Q: What surface of the target does the binder cover?

A: The target is a BRCT domain-containing protein from Burkholderiaceae, or possibly one domain of it. The binder sets two helices against a largely hydrophobic helical face and runs a strand along a neighbouring target strand. All structures and binding effects here are computed, not measured.

Q: The target sequence is MEPRTYVLSGALPVQDDVDAEQLNRVSRHLGGIATVHLTHDEVAHAVSLRISGTMLRDDVRIIERRIEKFAEEYASTAAILLSEWNGQTSWLVVGMNWQAQCLIKLGAVQEQFSRLAERDLDFLVRLEPSGSAAHGSPLMCVSIETDDQRTKW

The starting binder, our first incumbent, is MSELSIEERAELAMRMGKLLVILLLPEMTEKEQEEKMKEALRARKKLAGSKISITIEIYRDGVRFTVKDGDNEYSDFIPYSSPEYRLNFN

Backbone model:
């Protein structure tokens, strides 16, 4: 395999207990593989990140796993980071737990649907947590409602 | 505008529901996501004249979806072990 251009970028909302030393540990771990920019914005309570370089896919996995671990420990919400590999962008969803990550991904999908269907279809997503703790109950329930606007012809 | 049979409507509604569930897959590029979204929108347009409701229930072992098209309701379950959820590994 040949090295390819990689960029991971975005903002991660963080808990109050994140400090410069935690960011420095991430930067030292990844600095041999990539150019690492991590900035703590204390006013926004977020870490801005940009990690880039030319590397093998195995190095990308090291980077993304380290960021997933950091976000699992310090993120205050789930977040979507943009992972660009060889000119193609995908979403790296990090932080908190599976349910929170699902919710933020569904919200972003709804935004994309709204853009794609702007004048032809009303597309409404509602997220409703399960109210039951019984065995066999779903962990999360999502309701999606769409309406056909063809009557406008 | 031609009307779809009940069976054809059911197939399109189920396909639309499945596409929405598949968008929960973790290893999809933005281009792949857009292609699946456009496919779901095309299916929605063919279901003209109705409001479509989709319920997605997330379980520990998979996802159930239910699609309502008027008085008709269709449901299926996609386990996380199925090919639709398989991650890309080298």
């Amino acid at each position: 395999m040949e090295p390819r251009t990689y960029v991971l970028s975005g903002a991660l909302p963080v808990q109050d207990d994140v400090d410069a030393e935690q960011l420095n540990r991430v930067s030292r771990h990844l600095g041999g593989i990539a150019t690492v920019h991590l900035t703590h914005d204390e006013v926004a309570h977020a870490v801005s990140l940009r990690i880039s370089g030319t590397m093998l896919r195995d190095d990308v996995r090291i980077i993304e796993r380290r960021i997933e671990k950091f976000a699992e420990e310090y993120a205050s919400t789930a977040a979507i980071l943009l992972s660009e590999w060889n000119g193609q962008t995908s979403w790296l969803v990090v932080g908190m737990n599976w349910q929170a990550q699902c919710l933020i991904k569904l919200g972003a999908v709804q935004e994309q649907f709204s853009r794609l269907a702007e004048r032809d279809l009303d597309f409404l997503v509602r997220l409703e947590p399960s109210g039951s703790a019984a065995h066999g109950s779903p962990l999360m329930c999502v309701s999606i409602e769409t309406d056909d606007q063809r009557t406008k012809w | 505008m031609s009307e779809l049979s009940i069976e054809e409507r059911a197939e399109l509604a189920m396909r639309m529901g499945k596409l929405l569930v598949i968008l929960l897959l973790p290893e999809m590029t933005e281009k792949e996501q857009e292609e699946k979204m456009k496919e779901a929108l095309r299916a929605r347009k063919k279901l003209a004249g109705s409001k479509i409701s989709i319920t997605i229930e997330i379980y520990r072992d998979g996802v159930r979806f239910t699609v309502k098209d008027g008085d008709n309701e269709y449901s299926d379950f996609i386990p996380y072990s199925s090919p639709e959820y398989r991650l890309n590994f080298n």

Each candidate mutates the incumbent, the best binder so far. Take p.Ala48Glu with p.Arg60Asp, both in loops. Ala48 grazes target Asp148, and Arg60 rests on target Leu139. Is the predicted binding tighter or looser?

A: Neither, so the incumbent stays. Glu48 still only grazes Asp148, and Asp60 has no lasting contact. The Leu139 contact appears dispensable.

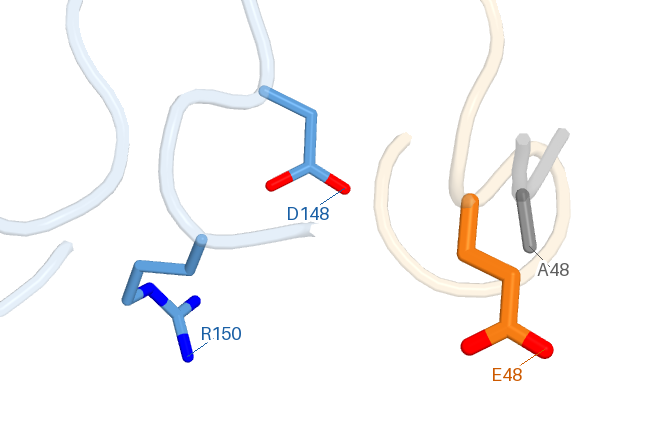
The p.Ala48Glu site near target Asp148 and Arg150, with the old side chain gray, the new one orange and target residues blue. These views use one predicted model apiece and draw its polar contacts as dashes; the text follows the consensus of the predictions, so the two can differ.

Q: Do p.Ser53Gly and p.Arg60Met help or harm predicted binding? Strand residue Ser53 skims target Ile144 and Glu145, while Arg60 meets Leu139.

A: They harm it. Gly53 and Met60 keep similar contacts, so those don't explain it. Glycine may loosen the strand, but it isn't tested alone.

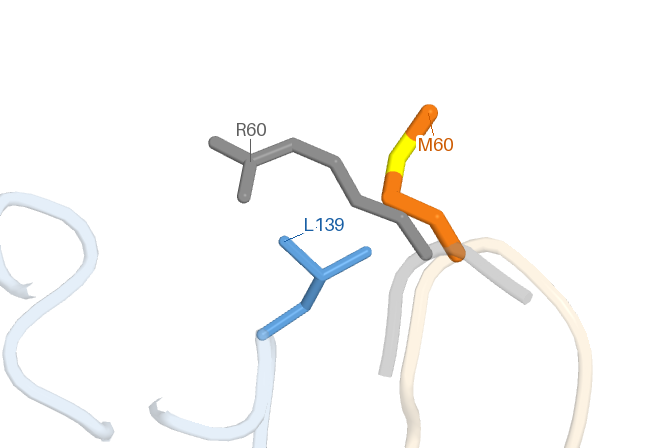
The p.Arg60Met site with target Leu139.

Q: Strand residue Tyr59 lies against target Ser137 and Pro138. What is the predicted effect of p.Tyr59Phe?

A: Neutral. Phe59 keeps both contacts, suggesting that the hydroxyl adds little.

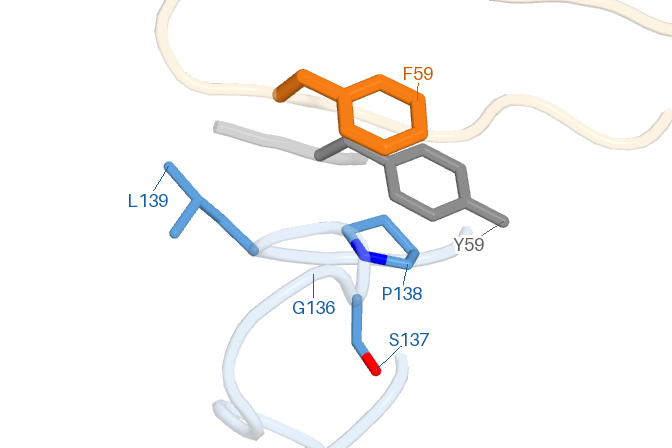
The p.Tyr59Phe site beside target Ser137 and Pro138.

Q: The binder's terminal Met1 has no consistent target contact. Is p.Met1Leu modelled as tighter or looser?

A: Neither. Leu1 also stays clear of the target, which probably explains it.

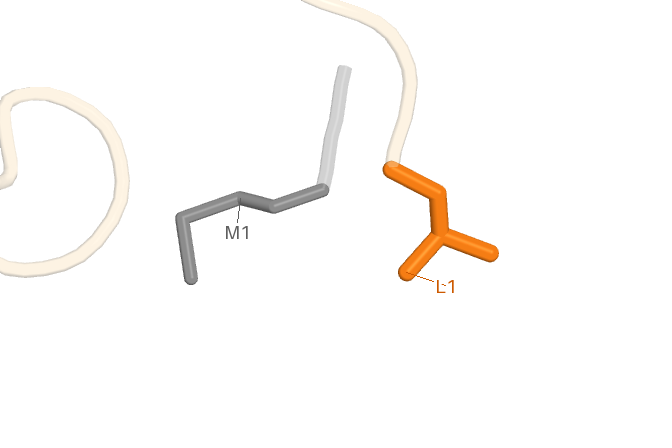
The p.Met1Leu site, with the old binder overlaid on the new pose and no target residue close enough to draw.

Q: Does p.Arg60Asp alone, replacing the side chain on target Leu139, help or harm in the model?

A: Neither, really. Asp60 just brushes Leu139. Binder Leu41 gains contact with target Leu121, while binder Leu23 and Leu24 lose backbone hydrogen bonds to target Lys105. A positive charge seems unnecessary at 60.

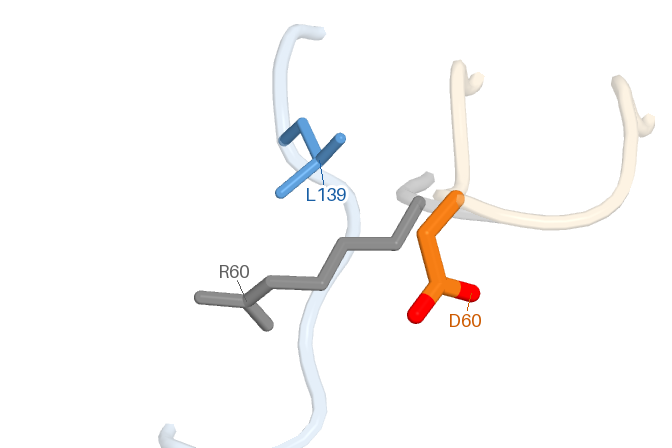
The p.Arg60Asp site with target Leu139.

Q: In the first helix, Leu24 touches target Leu106 and hydrogen-bonds through its backbone to target Lys105. Loop residue Asn90 has no regular partner. What is the predicted effect of p.Leu24His with p.Asn90Asp?

A: Negative, and no reliable binding pose emerges. Polar histidine may suit Leu106 poorly, though the mutations aren't separated.

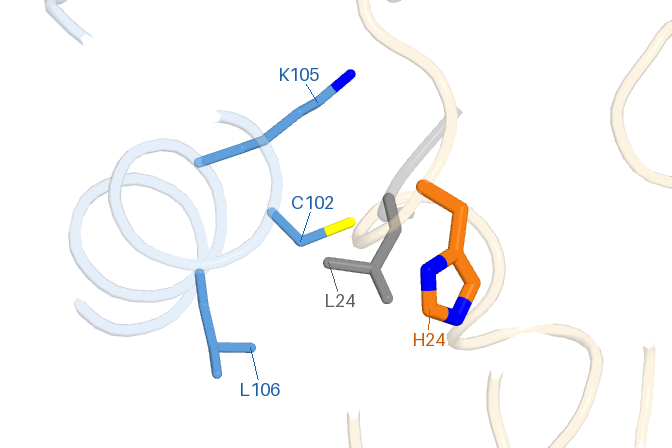
The p.Leu24His site with target Cys102, Lys105 and Leu106.

Q: Loop residue Lys51 lies against target Glu145 and forms a salt bridge with it. Is p.Lys51Gly expected to bind more tightly or loosely?

A: About the same. Gly51 makes a backbone hydrogen bond to target Asp147, and binder Leu20 reaches target Ile144, while binder Leu41 and Arg44 shed some contacts. These shifts may cancel, or the salt bridge may be worth little.

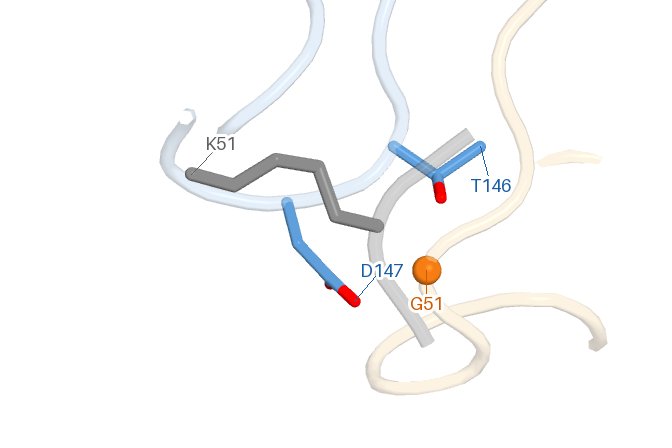
The p.Lys51Gly site near target Thr146 and Asp147, with the old binder overlaid on the new pose.

Q: In the second helix, Lys38 skims target Leu116, and Leu41 nestles against target Phe113, Leu116 and Ala117. Do p.Lys38Glu and p.Leu41Ala help or harm predicted binding?

A: They harm it, and the binder can't be placed with confidence. Alanine probably leaves that hydrophobic patch underfilled, but the charge reversal could contribute.

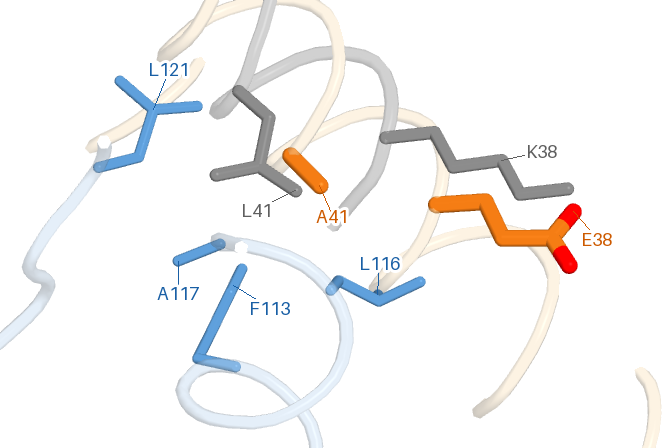
The p.Leu41Ala and p.Lys38Glu sites with target Phe113, Leu116, Ala117 and Leu121.

Q: Gln33, in the same helix, leans on target Trp91. What is the computed effect of p.Gln33Leu?

A: Neutral. Leu33 leans there too, so extra hydrophobicity apparently offers little.

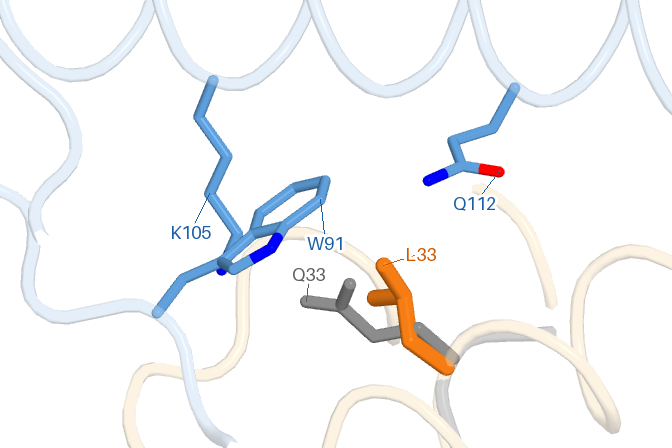
The p.Gln33Leu site with target Trp91, Lys105 and Gln112.

Q: Is p.Leu24Ser, at the residue meeting target Lys105 and Leu106, predicted to be tighter or looser?

A: Looser, with no dependable pose. This mutation stands alone, so the leucine side chain matters in the model, probably by covering Leu106 as a small polar serine cannot.

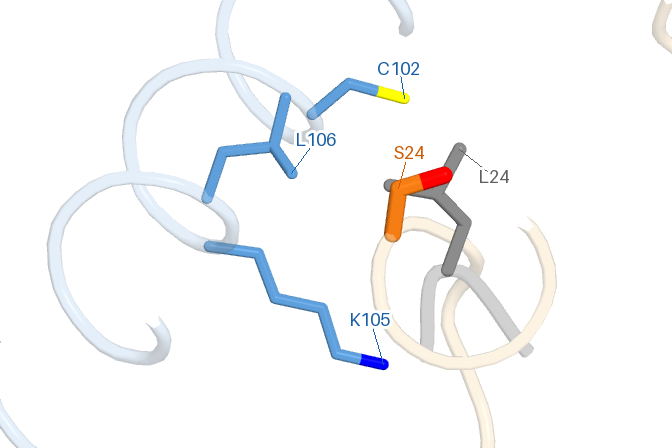
The p.Leu24Ser site with target Cys102, Lys105 and Leu106.

Q: Does p.Gln33Arg, again replacing the glutamine on target Trp91, help or harm predicted binding?

A: It helps, and this candidate becomes the incumbent. Arg33 keeps the Trp91 contact and hydrogen-bonds to target Gln112. Its length and polar tip likely let it do both. The gain comes despite binder Glu30 losing Trp91 and binder Leu23 losing its bond to target Lys105.

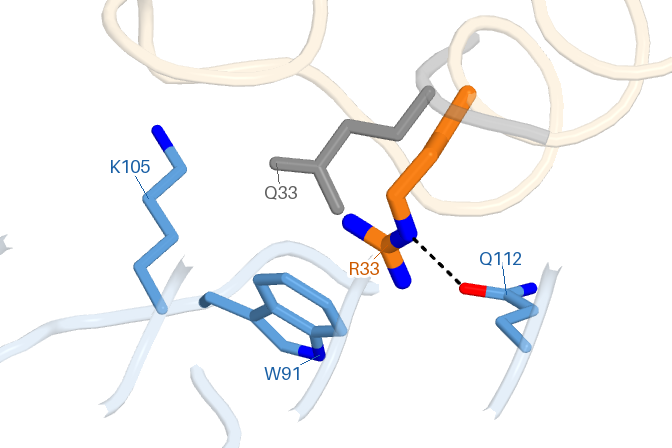
The p.Gln33Arg site with target Trp91, Lys105 and Gln112.

Q: Ser50, in the loop before the binder's strand, only brushes target Asp148. What is the predicted effect of p.Ser50Thr?

A: Positive, so it joins Arg33 in the incumbent. Thr50 hydrogen-bonds to target Thr146 through both backbone and side chain. Binder Leu47 now meets Thr146, and binder Lys51 shifts toward target Asp147, while binder Arg44 gives up some contacts. Threonine's branching may steady the loop and position its hydroxyl.

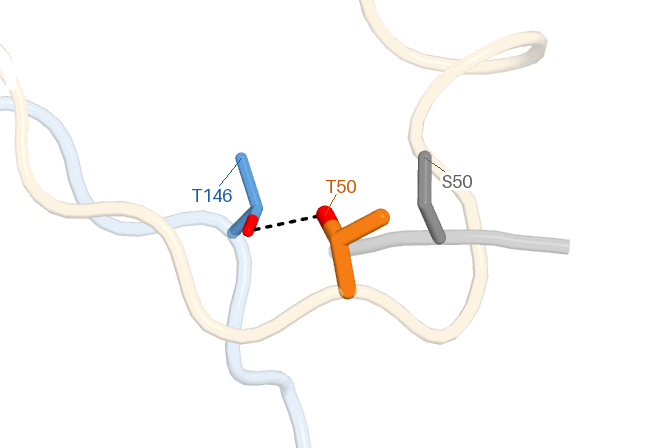
The p.Ser50Thr site with target Thr146.

Q: Next is p.Leu24Ile with p.Glu27Tyr. Leu24 meets target Lys105 and Leu106, and loop residue Glu27 grazes target Trp91. Tighter or looser in the model?

A: Much looser. Ile24 preserves the contacts, and Tyr27 touches and hydrogen-bonds to target Ser90, so the contacts don't explain the drop. Isoleucine's branching may strain the helix, or the tyrosine may fit poorly.

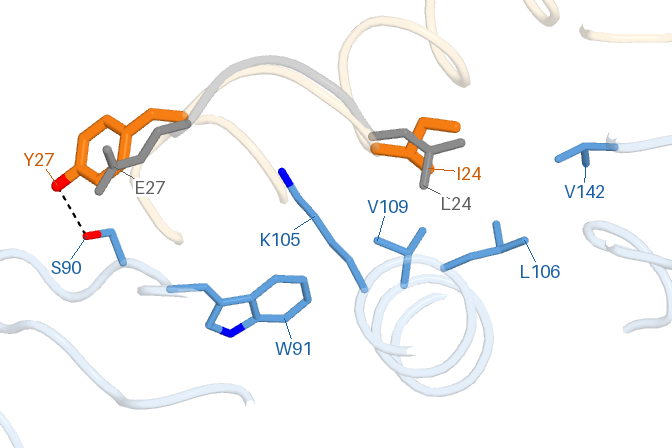
The p.Leu24Ile and p.Glu27Tyr sites with target residues including Ser90, Trp91, Lys105 and Leu106.

Q: Helix residue Lys45 has no stable target contact in this incumbent, and strand residue Glu57 rests on target Pro138. Do p.Lys45Val and p.Glu57Trp help or harm predicted binding?

A: They harm it. Val45 reaches target Trp153, and Trp57 spans target Pro138 and Cys141. However, binder Leu47 and Thr50 lose target Thr146. That may outweigh both the new packing and the contacts regained by binder Arg44 and Lys51.

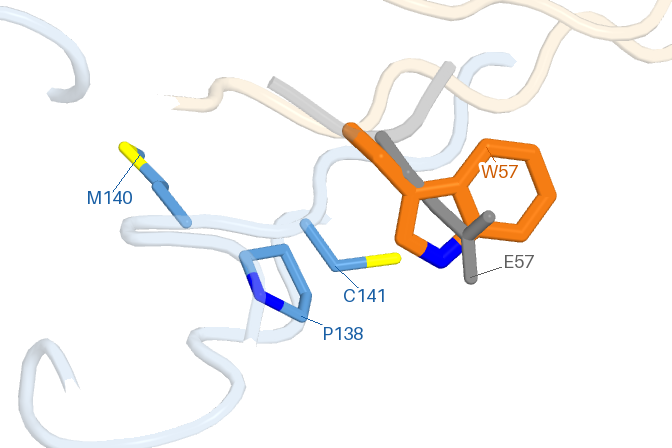
The p.Glu57Trp site with target Pro138, Met140 and Cys141.

Q: Helix residue Arg44 touches target Thr146 and hydrogen-bonds to its backbone. Strand residue Ile54 pairs backbones with target Ile144. What is the predicted effect of p.Arg44Lys with p.Ile54Leu?

A: Strongly negative. Lys44 touches target Asp122, Phe123 and Thr146 but lacks that hydrogen bond, and binder Thr50 loses its side-chain bond to Thr146. Leu54 keeps the pairing and adds packing against Ile144. Weaker anchoring at Thr146 is a plausible cause, though leucine also favors strands less than isoleucine does.

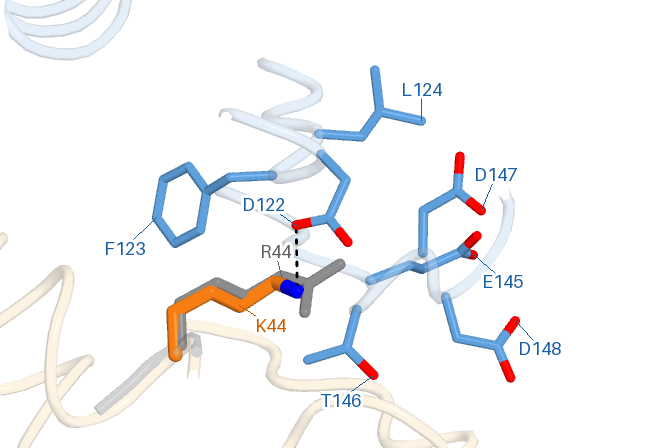
The p.Arg44Lys site with target residues including Asp122, Phe123 and Thr146.

Q: Arg33 links target Trp91 and Gln112, while Lys45 has no settled partner. Is the candidate with p.Arg33Tyr and p.Lys45Trp predicted to be tighter or looser?

A: Far looser. Tyr33 keeps Trp91 but bonds to target Lys105 instead of Gln112, and Trp45 finds no partner. Despite small gains elsewhere, binder Leu47 and Thr50 again lose target Thr146. That may matter, but neither mutation can be singled out.

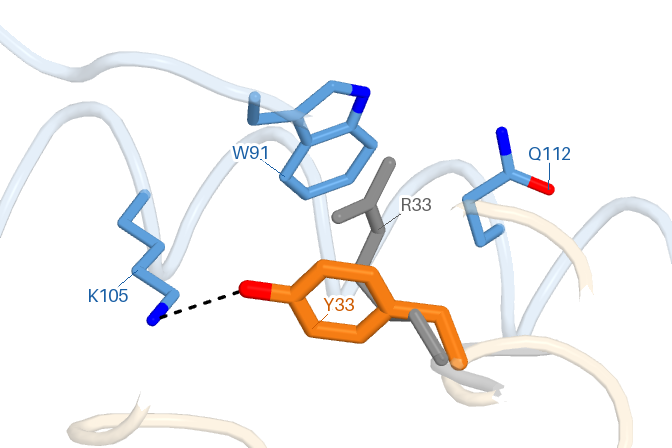
The p.Arg33Tyr site with target Trp91, Lys105 and Gln112.

Q: In the second helix, Met37 contacts target Val109, Gln112, Phe113 and Leu116, and Ala40 touches Phe113. Do p.Met37Ser and p.Ala40Tyr help or harm predicted binding?

A: They help, and both enter the incumbent. Ser37 retains only Gln112 and Phe113, and Tyr40 sits against Phe113. Binder Leu24 and Lys38 gain packing against target Lys105 and Leu116 respectively, while Arg33 loses its Gln112 bond. The smaller residue may make room for the aromatic ring a helical turn away, but the credit belongs to the pair.

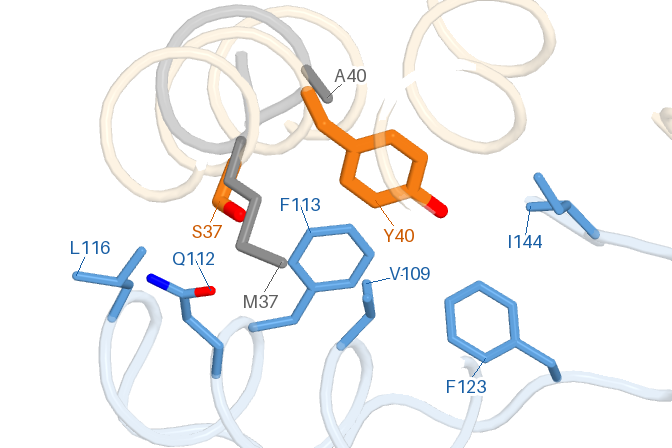
The p.Met37Ser and p.Ala40Tyr sites with target residues including Val109, Gln112, Phe113 and Leu116.

Q: Which design is best overall?

A: That candidate, carrying p.Gln33Arg, p.Met37Ser, p.Ala40Tyr and p.Ser50Thr. It is predicted to bind far better than the start, with a confidently modelled interface.

Its sequence is MSELSIEERAELAMRMGKLLVILLLPEMTEKEREEKSKEYLRARKKLAGTKISITIEIYRDGVRFTVKDGDNEYSDFIPYSSPEYRLNFN

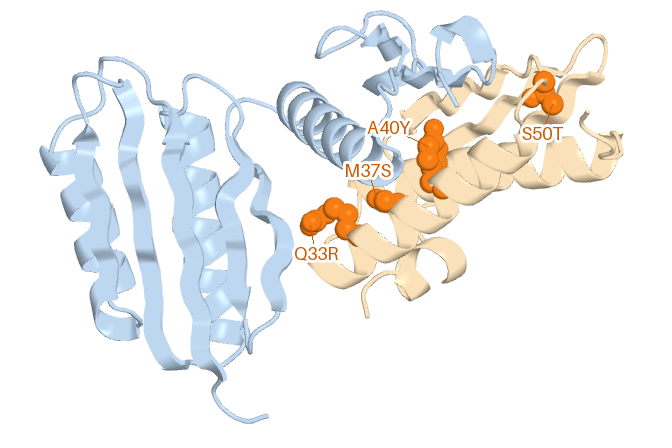
The final complex, with the target pale blue, the binder pale orange and side chains that differ from the start as orange spheres.

Q: What does this target want from a binder?

A: The predictions favor hydrophobic cover for its helical face. Binder Leu20, Leu23, Tyr40 and Leu41 surround target Phe113, with small Ser37 alongside, and Leu24 covers target Leu106. Arginine is preferred at binder position 33, against target Trp91.

They also favor a binder strand whose Ile52, Ile54, Ile56 and Ile58 pair backbones with the target from Thr146 to Leu139. At one end, binder Arg44 and Thr50 supply hydrogen bonds to Thr146, and Leu47 adds packing. Binder positions 1, 48, 51, 59 and 60 tolerate some change.

The clearest thing to avoid is a small polar residue at binder position 24. Paired mutations also urge caution about shrinking Leu41, putting glycine in the strand, or disturbing the bonds to Thr146. Even conservative swaps and added aromatic contacts can accompany much weaker predicted binding.